Q: The target is a Streptomyces proteinase inhibitor I42 chagasin domain-containing protein, possibly just one domain of it.

Target sequence: MGGSVGEVRVSARDSLVRVRAGDDVVVELPENPSTGYRWEITGIEGLDVTGDDHTPAPPGPAGAELVGAGGTRVLRLRAEKAGEGRLELAYRRPWEAEGENEGEYALRVTVV

Starting nanobody, numbered sequentially like the target: QVQLQESGGGLVQAGGSLRLSCAASGNIFSLYTMGWYRQAPGKERELVASISITGRRNYADSVKGRFTISRDNAKNTVYLQMNSLKPEDTAVYYCAAAEAGAIFLKHLRESDFDYWGQGTQVTVSS

Predicted complex (target, then binder):
């Protein structure tokens, strides 16, 4: 696999991205796991998950501890074949019924 | 850029029904949370119904059980079926779209909607 092939980073503002076959798509979204809410994959097509990490928020100002400070969810996806890919996420507590999402994310990926 | 055009408004007797349509043009419609707002004379504009990118529907308490929002992504259209209409439903109805990859559904505000239609008048006579 081409480990030095292109990498495209997207965030909460991005709903559409164009990449080359074999590129990685790195999705970065705000996430505060201390609340119990996590981004969960609810739909995926044409993309393979190759990494799934969480980067904690930096420490607060000098002398103050920030209990419950948020962080960043980092999902790495591989776009193997030319065509259209999609990723859909729900921001919810995994133990709660699916009817109550706090947030949603949708990305369309054009793979050339 | 999304352009929104409402249709289906008009005059109807109390107890009657109307179906509003909102045709969207431009970008990929399936990536937008869609909403219907209304503004009666002398009142603030209020959210009537919304439908998320995954099809989750929300309604104002005043219309629950009478109104149904739906979307057809293949036709880039959102609908509001209004049944059992009352004179207090008289208002200008606006279609609105929220553009962003991520939407936080419990905190939808009027300012979250980026694109707005021109409005269509609904008048319910007693």
């Amino acid at each position: 696999m081409g480990g030095s092939v292109g990498e495209v980073r997207v965030s909460a503002r991005d709903s559409l991205v164009r990449v080359r076959a074999g590129d990685d798509v790195v999705v970065e979204l705000p996430e505060n796991p201390s609340t119990g809410y996590r981004w969960e994959i609810t739909g995926i097509e044409g993309l393979d998950v190759t990494g799934d990490d969480h980067t904690p928020a930096p420490p607060g100002p000098a002398g103050a501890e920030l209990v419950g400070a948020g962080g960043t969810r980092v999902l790495r996806l591989r776009a193997e074949k030319a065509g259209e890919g999609r990723l859909e996420l729900a921001y919810r507590r995994p133990w709660e019924a699916e009817g109550e999402n706090e947030g949603e994310y949708a990305l369309r990926v054009t793979v050339v | 850029q999304v352009q929104l055009q409402e249709s289906g408004g008009g005059l109807v007797q109390a107890g009657g029904s109307l179906r509003l349509s909102c045709a969207a043009s431009g970008n990929i419609f399936s990536l937008y949370t869609m909403g219907w707002y209304r503004q009666a004379p002398g009142k603030e504009r209020e959210l009537v119904a919304s439908i998320s990118i995954t099809g989750r529907r929300n309604y104002a308490d005043s219309v629950k059980g009478r109104f149904t929002i739906s979307r057809d992504n293949a036709k880039n259209t959102v609908y509001l079926q209004m049944n059992s209409l009352k004179p207090e439903d008289t208002a200008v109805y606006y279609c609105a779209a929220a553009e962003a990859g991520a939407i936080f559904l419990k905190h939808l505000r009027e300012s979250d909607f980026d694109y707005w239609g021109q409005g269509t008048q609904v008048t319910v006579s007693s």

A: All structures and binding changes here are computed predictions, unconfirmed by measurement.

Q: In the nanobody's CDR3, A100 grazes target A12. How does binding shift, if at all, with A100G?

A: It isn't predicted to shift. Glycine brushes target S15 instead, and the lost methyl group apparently contributes little. The starting design stays.

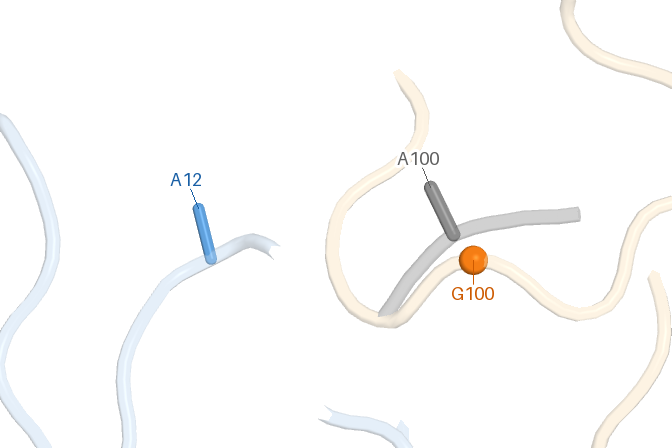
A100G near target A12, with the old side chain gray, the new one orange and target residues blue. In every panel, a dashed line is a polar contact in that particular model; a bond that most other predictions lack is treated as absent in the text.

Q: In CDR2, I53 touches target E104 and A106, with a backbone hydrogen bond to E104. R56 forms a salt bridge with target E100 and bonds to the backbone of target G99 and N101. CDR3's A102 pairs backbones with target A12. True or false: I53P, R56L and A102Y together strengthen binding.

A: False; predicted binding gets weaker, and the mutant has no reliable placement. Proline lacks a backbone NH, leucine lacks charge and tyrosine needs room, so any could be responsible.

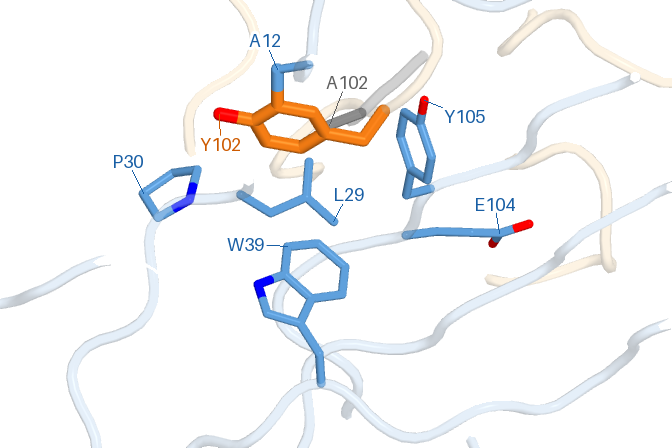
A102Y with target A12, W39, E104 and Y105.

Q: In CDR3, A98 has no lasting target contact, A100 grazes target A12, and I103 pairs backbones with target E104. Verdict on A98G, A100K and I103V together?

A: Predicted to be beneficial, making this the best design so far. K100 rests against target R13, V103 keeps the backbone pairing, and G98 makes no steady contact. Binder F104 gains target G103, while I53 lets go of target E104 and L31 of target A106. No single swap can take the credit.

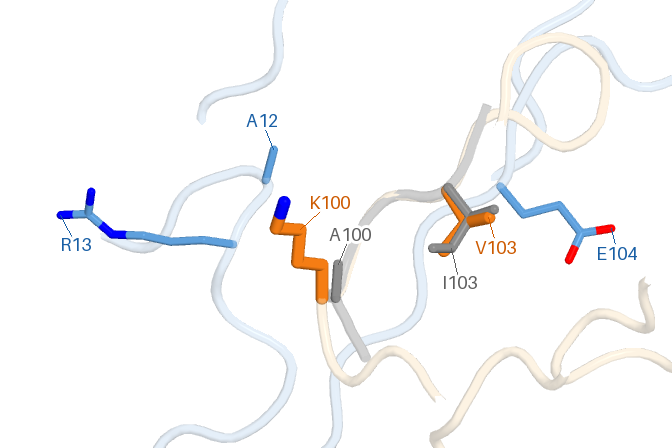
I103V and A100K with target A12, R13 and E104.

Q: CDR1's I28 skims target L16, I53 leans on target A106, and CDR3's F104 nestles against target W39, Y91, E102 and G103. What would you expect from I28V, I53F and F104V together?

A: Probably much weaker binding, and the modelled docking is uncertain. Removing the ring at 104 could cost substantial packing, though crowding at 53 or the trimming at 28 may contribute.

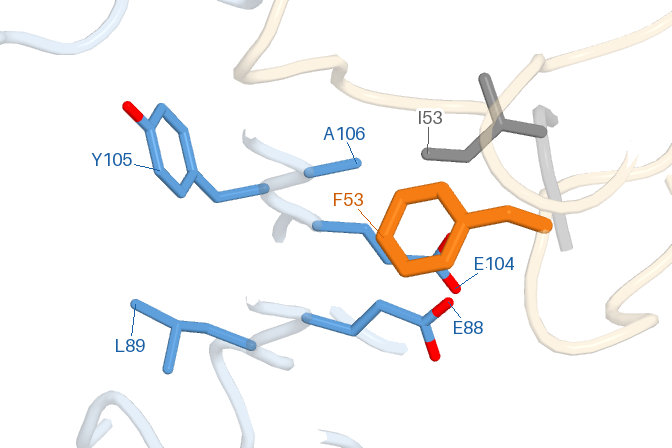
I53F with target E88, E104, Y105 and A106.

Q: Binder V103 pairs backbones with target E104. Does V103R retain, exceed or fall short of the binding of the best design so far?

A: It is predicted to fall far short, with no dependable binding arrangement. Although arginine could attract the glutamate, the existing contact runs through backbone. Beta-branched valine and isoleucine favor an extended chain and may support that pairing better.

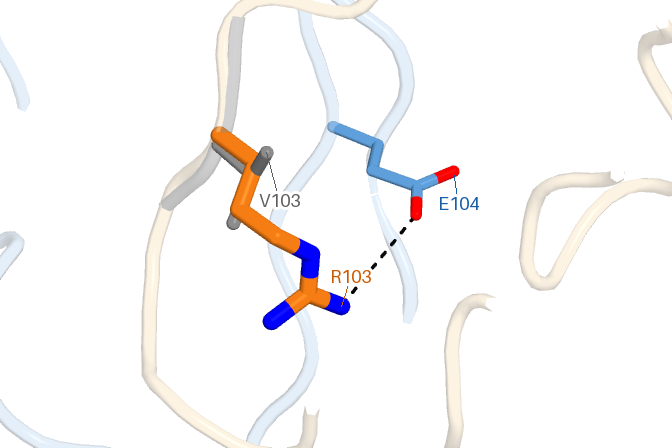
V103R with target E104.

Q: Binder F104 lies against target W39, Y91, E102 and G103. Which way does binding shift, if any, with F104D alone?

A: Downward, in the prediction, and the complex is poorly defined. Aspartate probably cannot replace a ring among aromatic neighbors, and it brings negative charge toward target E102.

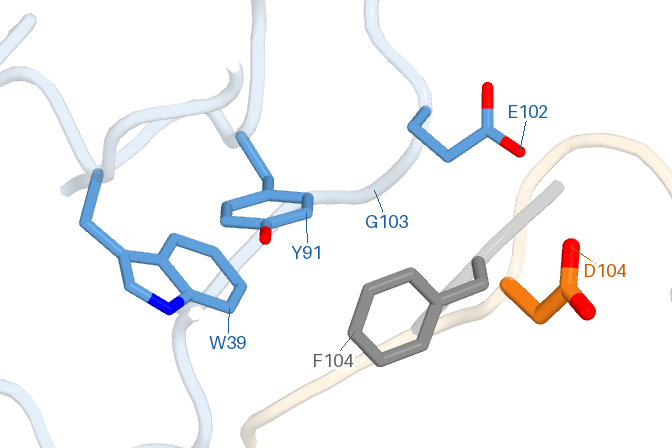
F104D with target W39, Y91, E102 and G103.

Q: Binder R56 now touches target G99 and N101, bonding to the G99 backbone. True or false: R56N strengthens binding.

A: False; computed binding is essentially unchanged. Asparagine hydrogen-bonds to target E104 instead, perhaps trading one polar contact for another. The best design so far keeps R56.

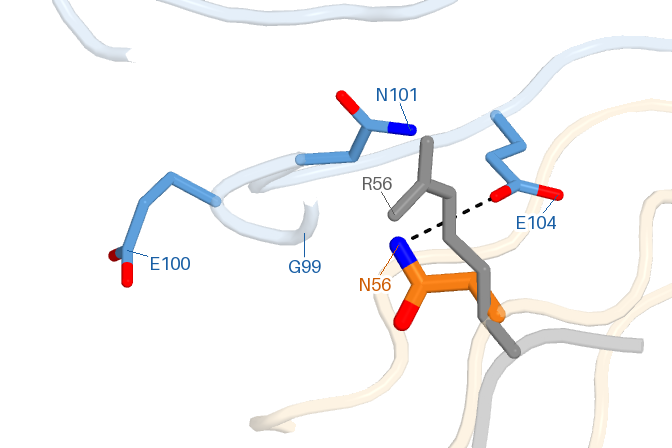
R56N with target G99, E100, N101 and E104.

Q: Binder K100 rests against target R13. Verdict on K100W?

A: Strongly detrimental, by prediction, with no trustworthy fit. Alanine, glycine and lysine are all accommodated here, so the large, rigid indole may simply be too much.

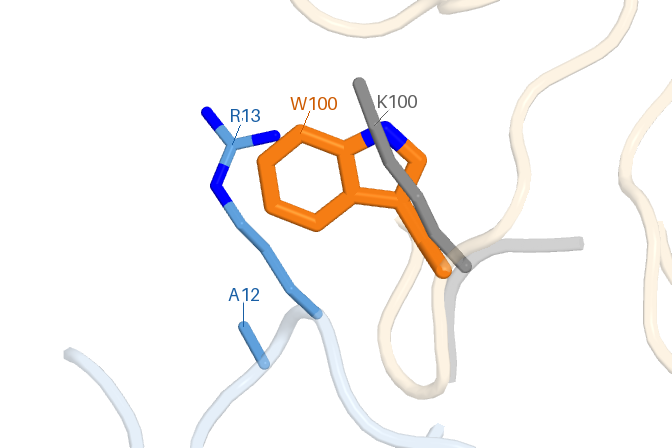
K100W with target A12 and R13.

Q: CDR3's G101 makes backbone hydrogen bonds with both target A12 and A106. What should G101Y do to binding, if anything?

A: Probably weaken it greatly; the modelled nanobody finds no convincing seat. Glycine likely lets the loop approach both target segments closely, leaving no space for a ring.

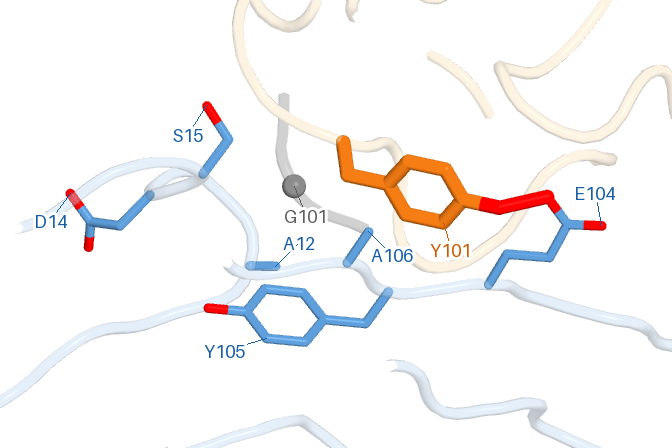
G101Y with target A12, D14, S15, Y105 and A106.

Q: CDR2's R57 has no persistent target contact. Does R57T match, exceed or fall short of the best design so far?

A: It far exceeds it in predicted binding and becomes the new best. Threonine makes no steady contact either, but binder R56 trades its contact with target N101 for a salt bridge to target E102. Binder K106 meets target E100, and H107 bonds to that residue's backbone. The benefit seems indirect, perhaps from a change in how CDR2 sits.

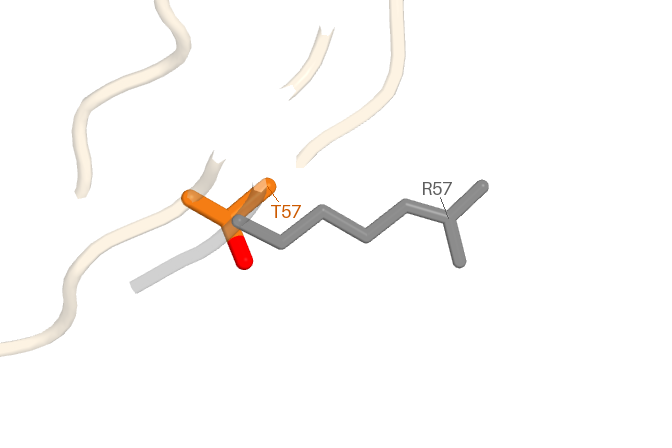
R57T, with no target residue near enough to draw.

Q: Binder I53 leans on target A106, K100 now skims target A12, R13 and S15, and A102 touches and pairs backbones with target A12. How does binding shift with I53L, K100S and A102F together?

A: The predicted shift is downward. L53 keeps target A106, and S100 touches target R13 and bonds to the A12 backbone. F102 keeps its pairing and reaches target W39, while binder F104 loses W39 and meets target N101. The two rings may compete for the tryptophan, though the swaps aren't separated.

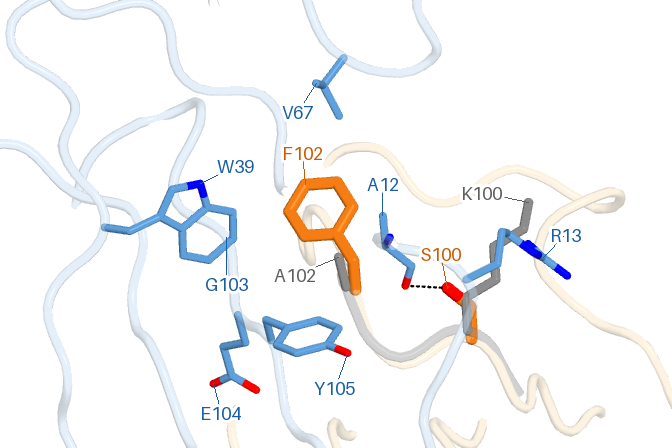
A102F and K100S with target A12, R13, W39 and Y105.

Q: CDR2's S52 hydrogen-bonds to target E104. True or false: S52N strengthens binding.

A: False; predicted binding gets much weaker. Asparagine holds no steady target contact. Binder H107 bonds to target E102, but the R56 salt bridge to E102 disappears, as do the K106 and H107 links to target E100. Serine's short hydroxyl probably suits a spacing the longer amide cannot.

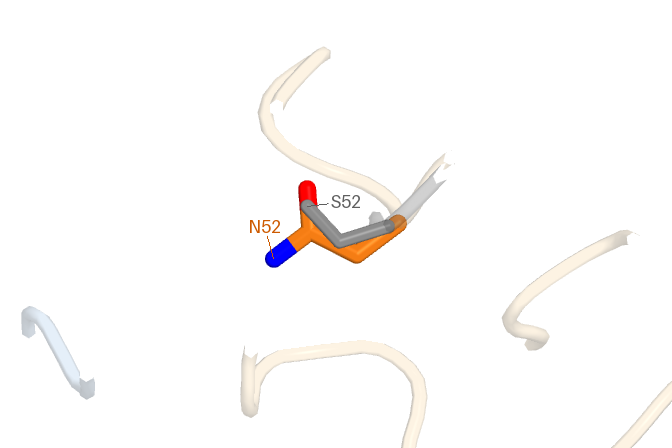
S52N, with the old binder laid onto the new pose and no target residue near enough to draw.

Q: Binder I53 sits against target A106. Verdict on I53S?

A: Beneficial in the prediction, so it becomes the best design so far. Serine only grazes target A106, and binder T54 stops packing against target E104. In CDR1, however, S30 gains a hydrogen bond to target R108 and L31 reaches target L16. A smaller side chain may let CDR1 settle closer.

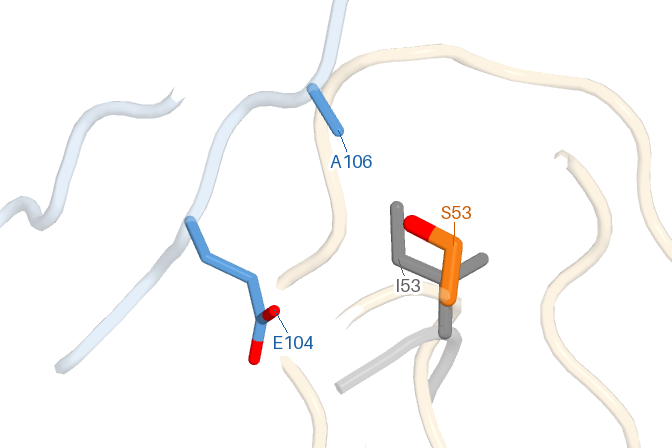
I53S with target E104 and A106.

Q: Binder R56 now forms salt bridges with target E102 and E104, G101 bonds to the target A12 and A106 backbones, and H107 bonds to target E100 and N101. What would you expect from R56S, G101K and H107V together?

A: Probably far weaker binding, with no credible modelled complex. Filling the glycine's place is suspect, given G101Y, but the other swaps also remove polar partners for the target's acidic loop.

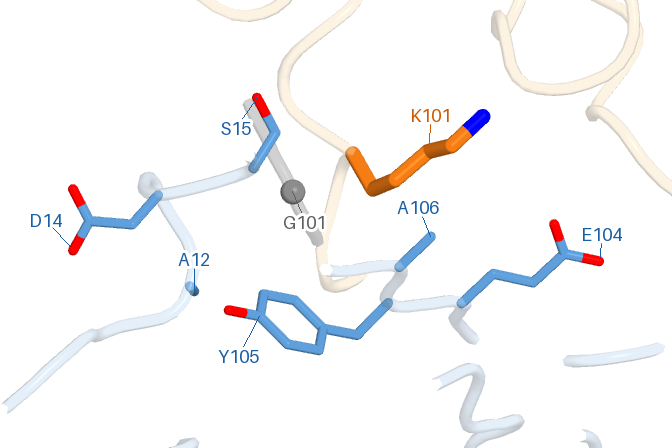
G101K with target A12, D14, S15, Y105 and A106.

Q: With serine at 53, binder S52 both touches and hydrogen-bonds to target E104. Does S52N retain, exceed or fall short of this design's binding?

A: It falls far short in the prediction. Asparagine again has no stable partner, and the nanobody shifts. Binder K100 meets target A12 and P30, and A102 meets target R13, but CDR1 loses target L16 and R108. Extra room next door apparently doesn't help asparagine fit.

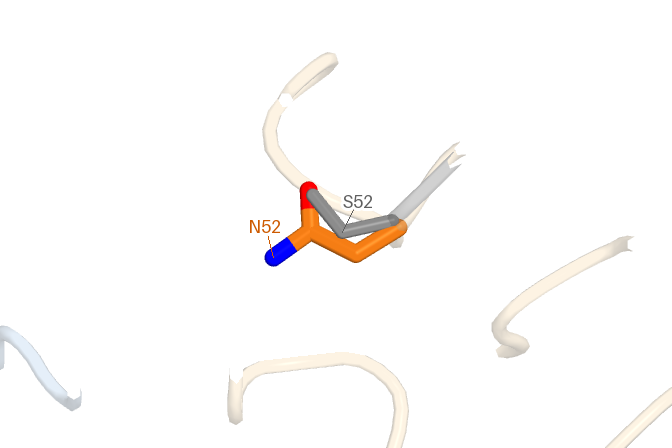
S52N in the I53S background, with the old binder laid onto the new pose and no target residue near enough to draw.

Q: CDR3's L105 only lightly contacts target E102 and E104. How does binding shift, if at all, with L105F?

A: Sharply downward, as computed. Phenylalanine pairs backbones with target E102 and lies along target E102, G103 and E104. Yet binder R56 loses both salt bridges, touching target N101 instead, and F104 loses target E102. The ring may displace interactions worth more than those it adds.

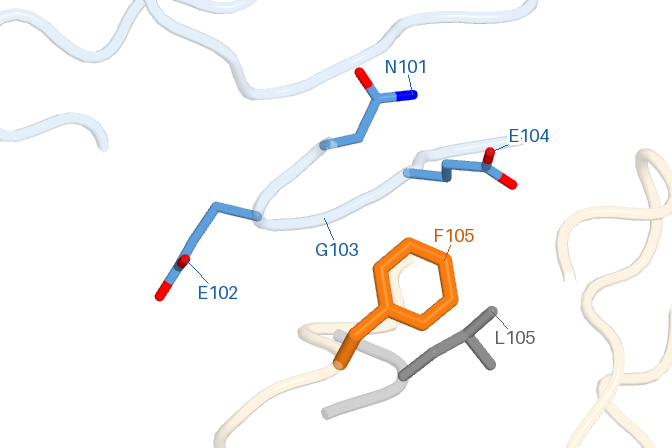
L105F with target N101, E102, G103 and E104.

Q: Binder L31 touches target L16 and R108, K100 lies against the like-charged target R13, and F104 meets target W39, Y91, E102 and G103. True or false: L31I, K100L and F104M together strengthen binding.

A: False; predicted binding gets much weaker. I31 loses target R108, L100 has no steady contact, and M104 loses target Y91. Binder H107 moves its bond from target E100 to E102, while the R56 bridge to target E102 and the E99 bond to target S15 vanish. Any relief of charge repulsion seems outweighed, but no one swap can be blamed.

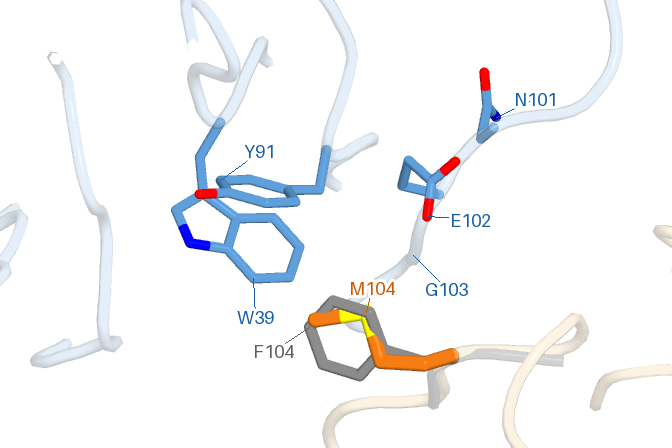
F104M with target W39, Y91, E102 and G103.

Q: Which design is best overall?

A: The one carrying I53S, R57T, A98G, A100K and I103V. Its predicted binding is far better than the start's, and its interface is confidently modelled.

Final sequence: QVQLQESGGGLVQAGGSLRLSCAASGNIFSLYTMGWYRQAPGKERELVASISSTGRTNYADSVKGRFTISRDNAKNTVYLQMNSLKPEDTAVYYCAAGEKGAVFLKHLRESDFDYWGQGTQVTVSS

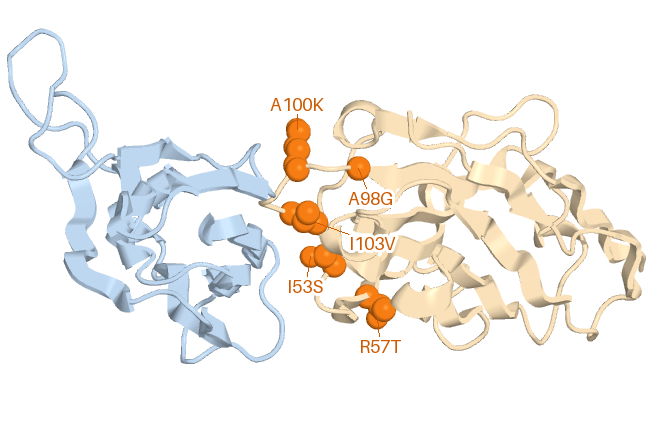
The final complex, with the target pale blue, the binder pale orange and side chains differing from the start as orange spheres.

Q: What does this target want from a binder?

A: The predictions favor a CDR3 whose backbone at 101 to 103 pairs with target A12, A106 and E104. That stretch does best with glycine at 101, alanine at 102 and a beta-branched residue at 103, followed by phenylalanine at 104 against target W39 and Y91.

The target's acidic stretch suits polar partners: serine at binder 52 and threonine at 54 for E104, arginine at 56 for E102 and E104, and lysine and histidine at 106 and 107 near E100. Asparagine at 56 is tolerated in an earlier background. Serine at 53 and threonine at 57 are favored, apparently for helping other residues engage, including binder S30 and L31 at target R108 and L16.

The predictions disfavor large rings at binder 100, 101 and 105, arginine at 103, aspartate at 104 and asparagine at 52, as well as new contacts that come at the expense of the surrounding polar network.